Q: A lone histidine sits among the leucines, methionines and charged side chains of a helical site on the target, a four helix bundle protein from Lysinibacillus.

The target sequence is: MKYWRRNILEIQFKDPKKLKLYEKCMELNDLIFTFVRSNSFKEIGSLKSQIIRSGTSIGANLTEGNVQIYPLKELSFYNNALGSAHETLYWLEVFCKNRYLTVRQCEDANIVLKEIILMLMGMMKNANSKIEKGS

The starting minibinder is: MRKIIPAAELLKNTENNHFYLLLKDMFKKLADNGLFVYFIDDELKFFDADGNELSWDEFFRRARKIMRR

In silico complex, binder last:
Amino acid sequence: MKYWRRNILEIQFKDPKKLKLYEKCMELNDLIFTFVRSNSFKEIGSLKSQIIRSGTSIGANLTEGNVQIYPLKELSFYNNALGSAHETLYWLEVFCKNRYLTVRQCEDANIVLKEIILMLMGMMKNANSKIEKGS
Amino acid sequence: MRKIIPAAELLKNTENNHFYLLLKDMFKKLADNGLFVYFIDDELKFFDADGNELSWDEFFRRARKIMRR
Repeated sequence: MKYWRRNILEIQFKDPKKLKLYEKCMELNDLIFTFVRSNSFKEIGSLKSQIIRSGTSIGANLTEGNVQIYPLKELSFYNNALGSAHETLYWLEVFCKNRYLTVRQCEDANIVLKEIILMLMGMMKNANSKIEKGS
Repeated sequence: MRKIIPAAELLKNTENNHFYLLLKDMFKKLADNGLFVYFIDDELKFFDADGNELSWDEFFRRARKIMRR
């Protein structure tokens, strides 16, 4: 406990909305909601809820992780976001292979997800470096 | 002392991991087209083939053009 018992005035309160990754997560959300509102998704109602949940969970876990004051918790939430990103890739593959999305829609969503995963790797590496420094 | 690591090094122990093949393919395609991604002191940094550092907006603008080819 010795490393985190500091003056509360030393705690910096972060704003996740300033992150470029937050912006990318919102872009992904916009793509997903555009997809699931199309007529091609009309008959797969329960399956469309899966990509909505996994896709929107990326930004939710990023947000919860970014405001953590403990680096281990911060890293844990980013790891959950990474898991949600890979689950979203899985659902995209399902919908793309079954032609519920156009080739262009698949390409656009995959690009945004690759960018999100790259940025998550950066966030996780940064959080892990705080753990390695021991304070 | 500056810690400079190509971003692809995070994937070196993911051989035969199909989920990370997408990122490996992205890094290769970007590098083949003169865009490079590094961790410098644990922060993501982006460079062109001439070694000029790129802003996040300029990097992603160029990267998206490459990835859509």

What evidence is there for comparing its variants?

A: The complexes are computed models and the binding outcomes are predictions drawn from them, so neither is measured.

Q: Is the R64K variant a stronger or weaker binder than the starting design?

A: Far weaker, by prediction. R64, on binder helix 3, forms salt bridges with target E27 and E115 and lies against I111, close to the like-charged K24. Lysine keeps the charge, yet the variant has no reliable placement on the target, which suggests that positive charge alone is not enough.

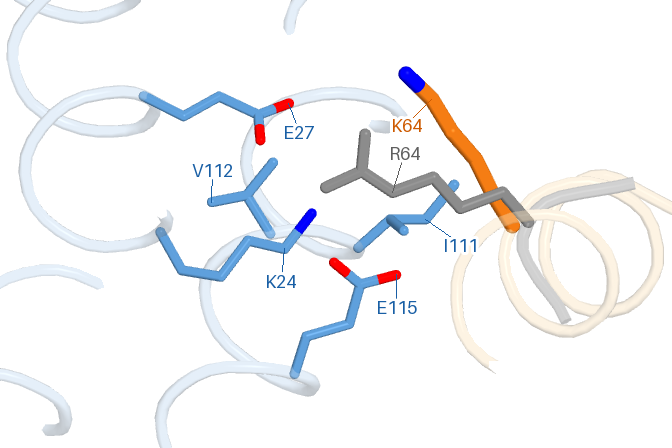
R64K is shown near target K24, E27, I111 and E115, with the old side chain gray, the new one orange and target residues blue. These views use one predicted model apiece and draw its polar contacts as dashes; the text goes by what most predictions agree on, which may be fewer bonds.

Q: Is R64E worth synthesizing if my goal is tighter binding?

A: No, it is predicted to bind far worse, and its bound arrangement is uncertain. Glutamate would put a negative charge where arginine pairs with target E27 and E115, so repulsion is a plausible cause.

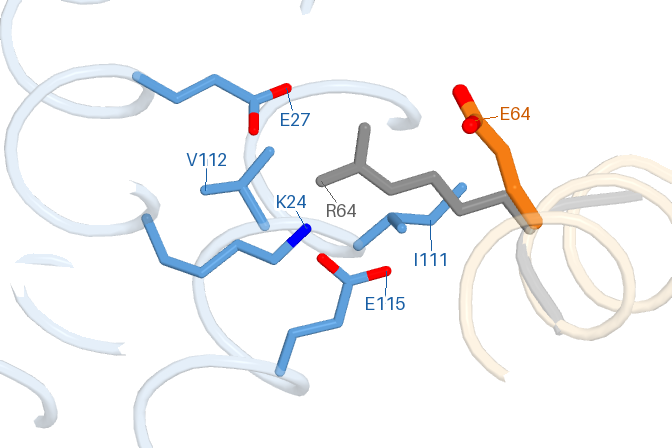
R64E is laid onto the earlier design's pose, beside target K24, E27 and E115.

Q: Good or bad for binding: L22R/D42Y/L44K?

A: Very bad, as modelled. In the starting binder, L22 on helix 2 touches target K114, loop residue D42 pairs with target K125, and L44 on strand 3 meets target L118. The variant finds no convincing fit. It replaces two hydrophobic side chains with cations and removes a salt-bridging acid, and any of these could be responsible.

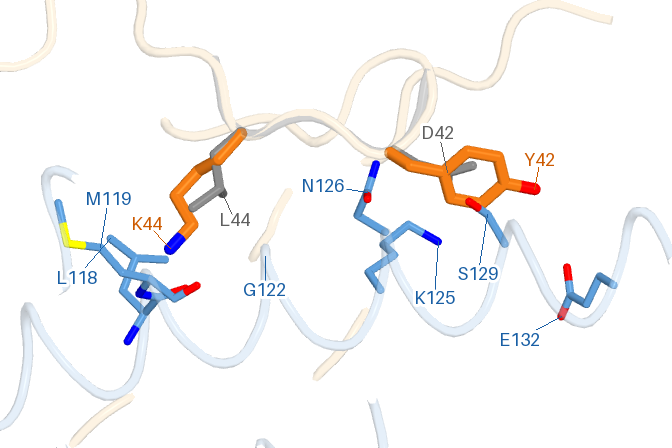
L44K and D42Y are overlaid on the earlier pose, near target L118, K125 and S129.

Q: Does M26I/F39V/W56F bind more strongly or more weakly than the start?

A: Much more weakly, the prediction says. Binder M26 on helix 2 contacts target K114 and L118, F39 on strand 2 covers target G122 and K125, and W56 on helix 3 rests on target M119. The replacements are all shorter and may leave gaps, but there is no dependable complex to confirm that.

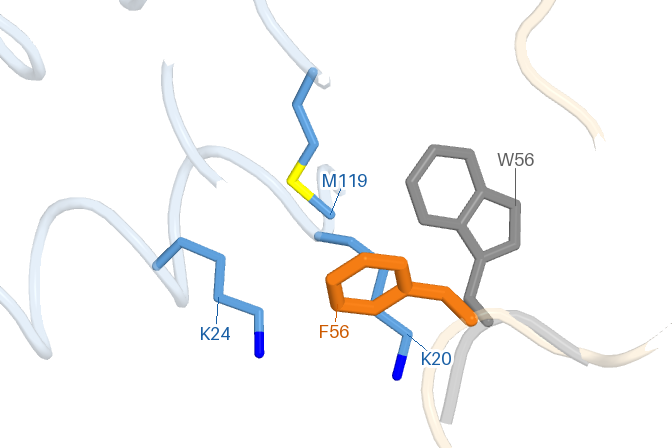
W56F is placed on the earlier pose, with target K20, K24 and M119.

Q: Would R68M be worth making for tighter binding?

A: No, its expected binding is far worse. R68 on binder helix 3 forms a salt bridge with target D108 and touches I111, though it is also near target R104. Methionine is long but uncharged. With the variant's position unresolved, the contacts do not establish why the loss is so large.

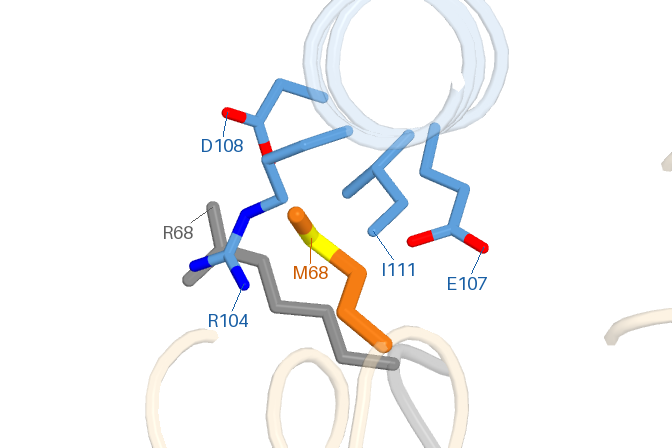
R68M is superposed on the earlier pose, among target R104, D108 and I111.

Q: Is L10M good or bad for binding?

A: Neither, in the prediction, so the starting design stays. At this position on binder helix 1, leucine and methionine both lie against target M121. One hydrophobic side chain seems to stand in for the other.

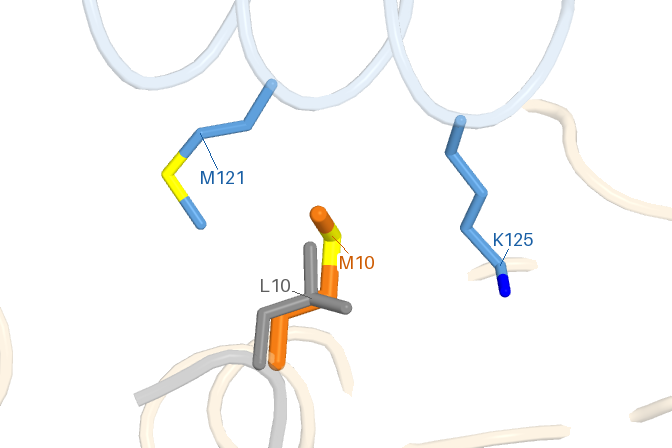
L10M appears with target M121 and K125.

Q: Is N16F stronger or weaker than the start?

A: It is predicted to be stronger, and becomes the best design so far. Neither side chain at this binder loop position keeps a consistent contact with the target, so the effect may be indirect. Binder F19 moves from target H86 to L82 and M121, binder L23 gains target L118, and binder L10 leaves target M121.

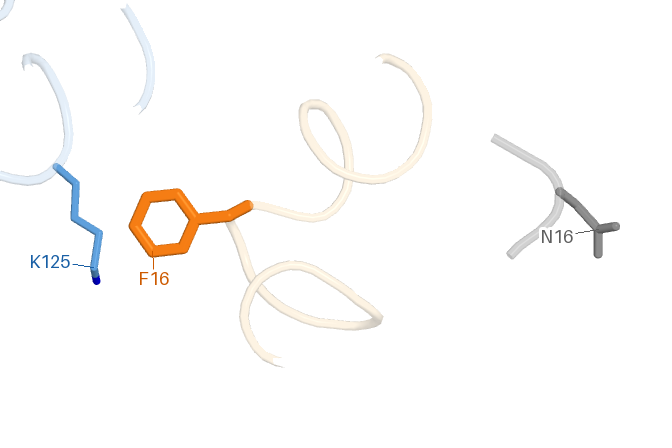
N16F is shown near target K125, with the old binder laid onto the new pose.

Q: On that background, is M26I/F39Y/L44V worth synthesizing?

A: No, it is expected to bind far worse. In the best design so far, binder M26 meets target L118, F39 meets target M121 and K125, and L44 spans target L118, M121 and G122. The variant cannot be placed with confidence. Branching near the backbone or the added hydroxyl could disturb this patch, but their effects are not separated.

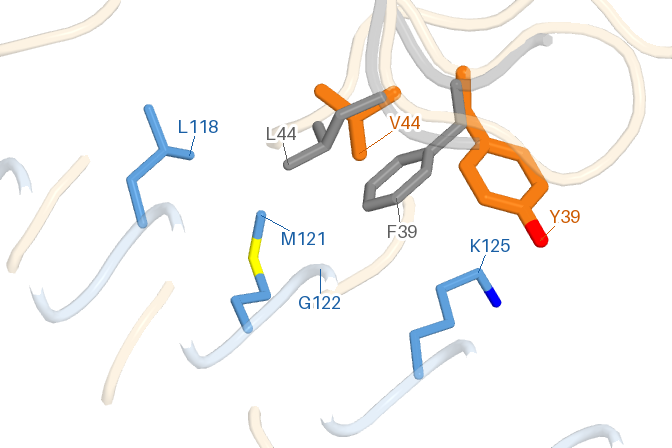
L44V and F39Y are laid onto the earlier pose, facing target L118, M121, G122 and K125.

Q: Good or bad for binding: H18D/F27I/L44T?

A: Bad, by a wide predicted margin. On binder helix 2, H18 lies against target H86 and F27 against target L118, which binder L44 also contacts. No trustworthy arrangement emerges for the variant. Losing two rings and making position 44 smaller and more polar may together remove too much packing.

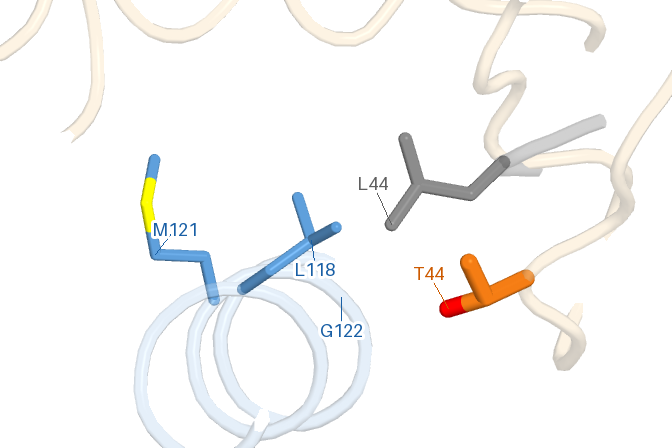
L44T is drawn with target L118, M121 and G122.

Q: Is F19W/F27Y/F59Y stronger or weaker than the best design so far?

A: Far weaker, as computed. Binder F19 sits among target L82, I117 and M121, while binder F27 and F59 both touch target L118. A larger ring and two new hydroxyls may be hard to bury on this nonpolar surface, though how the variant would sit is unclear.

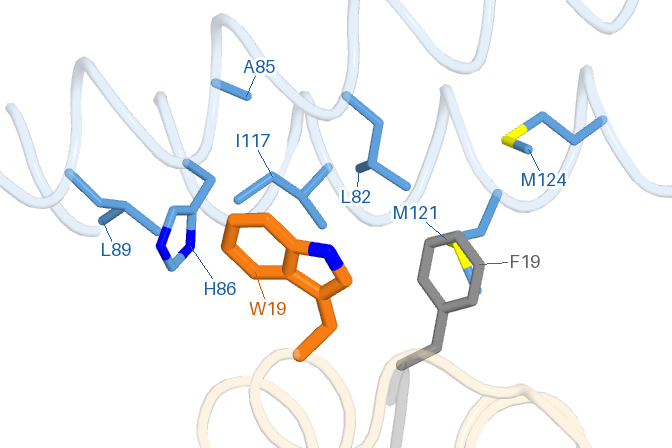
F19W is shown among target L82, H86, I117 and M121.

Q: Is L22I worth making if I want tighter binding?

A: Yes, it is predicted to bind far better, and it joins N16F in the best design so far. Leucine here on binder helix 2 contacts target H86, whereas isoleucine keeps that contact and adds target L89 and I117. The two are isomers, so the gain probably comes from shape, with the branch nearer the backbone fitting this surface more closely.

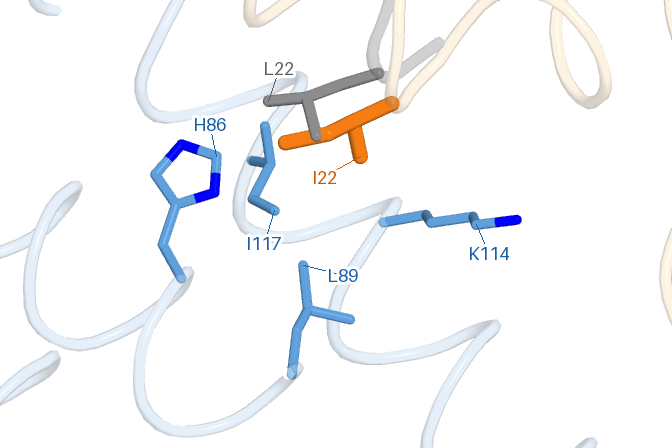
L22I appears beside target H86, L89, K114 and I117.

Q: Is F27V good or bad for binding?

A: Very bad, in the model. Binder F27 reaches target L118, but valine makes no lasting contact, and binder F59 loses L118 too. New contacts with target K114, G122 and K125 do not appear to compensate. The phenyl ring likely helps organize the packing around that leucine.

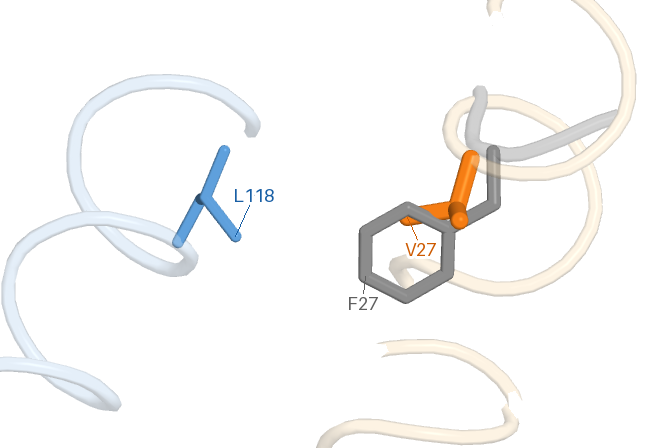
F27V is drawn with target L118.

Q: Does F19V/V37I/W56D make a stronger or weaker binder?

A: Stronger, by prediction, and all three mutations are carried forward. Binder V19 keeps target L82 and M121 but gives up I117. On strand 2, I37 settles against target L118, which valine only grazes. Binder D56 just brushes target K20 and M119, where tryptophan rests on M119.

Elsewhere, binder F16 gains target M121 and M124 and binder L10 gains target K125, while binder I22 and L44 lose target I117 and G122 respectively. Fuller coverage of target L118 may help, but no single mutation can take the credit.

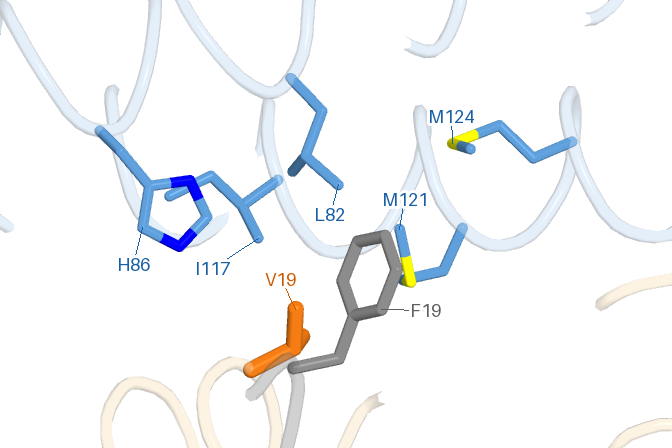
F19V is shown with target L82, I117, M121 and M124.

Q: Is L23V worth synthesizing for tighter binding?

A: No, its computed binding is far worse. L23 on binder helix 2 spans target K114, I117 and L118, and valine retains only K114. Binder V19 and I22 pick up target I117, but binder D42 loses its salt bridge to target K125. Valine is probably too short for this position.

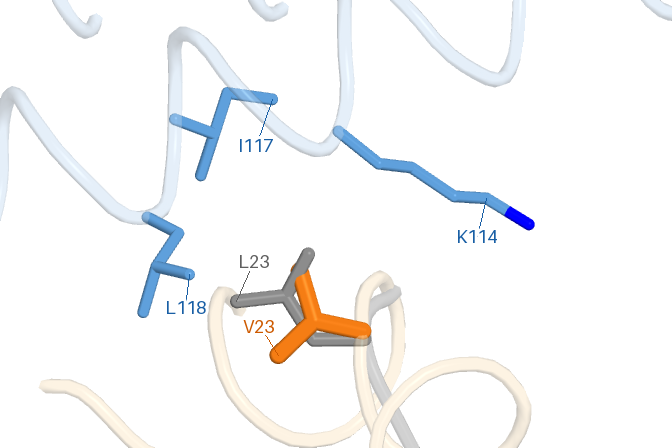
L23V appears with target K114, I117 and L118.

Q: Good or bad for binding: L10A/L11I/R68L?

A: Neither, as predicted, so these are not kept. On binder helix 1, A10 only skims target K125, which leucine contacts, while I11 preserves the contact with target M121. Binder L68 exchanges the salt bridge to target D108 for packing against E107 and I111. Binder D42 also loses target K125 as binder F16 gains it, so gains and losses may cancel.

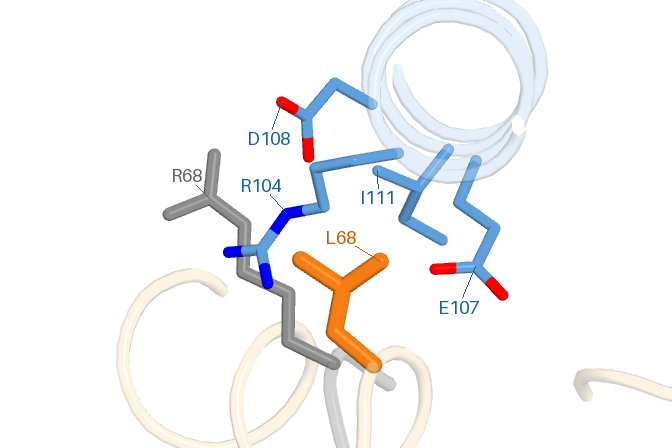
R68L is drawn among target R104, E107, D108 and I111.

Q: Is D57N stronger or weaker than the best design so far?

A: Its predicted binding is about on par, and D57 stays. This aspartate on binder helix 3 forms a salt bridge with target K20 but lies near target E23. Asparagine hydrogen-bonds to the same lysine, plausibly giving up some attraction and some repulsion together.

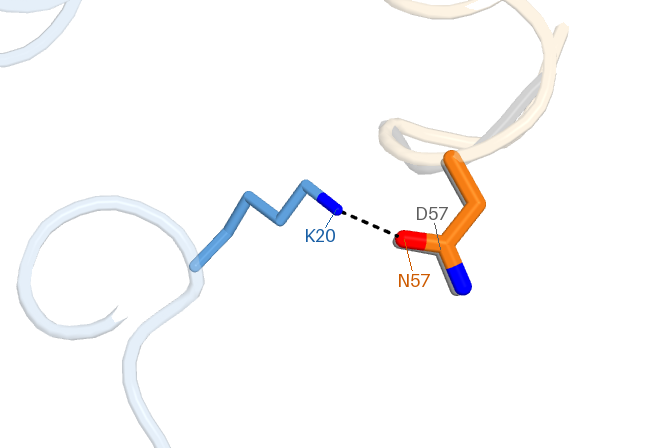
D57N is shown beside target K20.

Q: Would R64N be worth making for tighter binding?

A: Probably not, since modelled binding looks unchanged, and R64 stays. Asparagine loses the salt bridges to target E27 and E115 and only grazes K24, I111 and E115. Binder F60 gains target K20, and binder R68 gains target I111. The bridges therefore seem dispensable in this design. R64K and R64E are variants of the starting sequence, so the contrast could reflect either the side chain or the background.

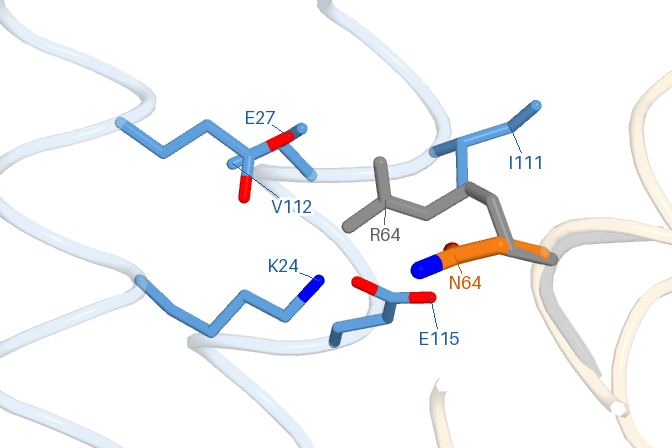
R64N appears near target K24, E27, I111 and E115.

Q: Which design comes out best overall?

A: The one carrying N16F/F19V/L22I/V37I/W56D, which has a confidently modelled interface and is predicted to bind far better than the start.

Its sequence is: MRKIIPAAELLKNTEFNHVYLILKDMFKKLADNGLFIYFIDDELKFFDADGNELSDDEFFRRARKIMRR

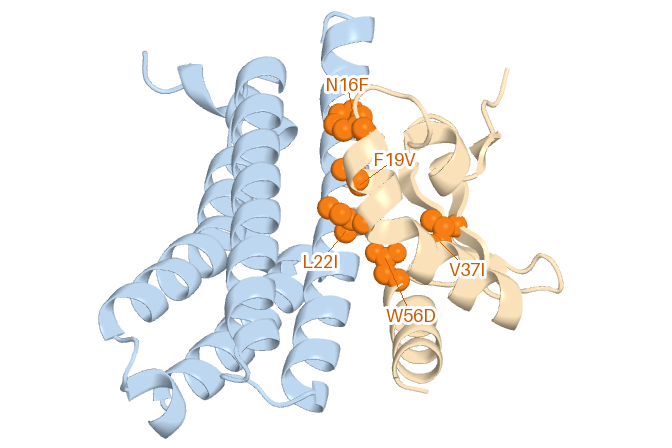
The whole final complex is shown with the target pale blue, the binder pale orange and the side chains that differ from the start as orange spheres.

Q: What does this target want from a binder?

A: The predictions favor closely fitted hydrophobic packing around target L118 and M121. Binder L23, M26, F27, I37, L44 and F60 surround the leucine, while binder L11, F16, V19 and F39 cover the methionine. The clearest preferences on the binder are phenylalanine at 16 and 27, leucine at 23, and isoleucine at 22, facing target H86 and L89.

Around that patch, binder D42, D57, R64 and R68 pair with opposite charges on the target. Asparagine is tolerated at 57 or 64 in the final design, though R64K, R64E and R68M each sharply lower the starting design's predicted binding.

The predictions argue against shortening binder L23 or F27 to valine. They also disfavor the combinations that put a smaller, polar or charged residue at binder position 44, or bulkier, more polar rings at 19, 27 and 59, although those losses cannot be assigned to individual mutations.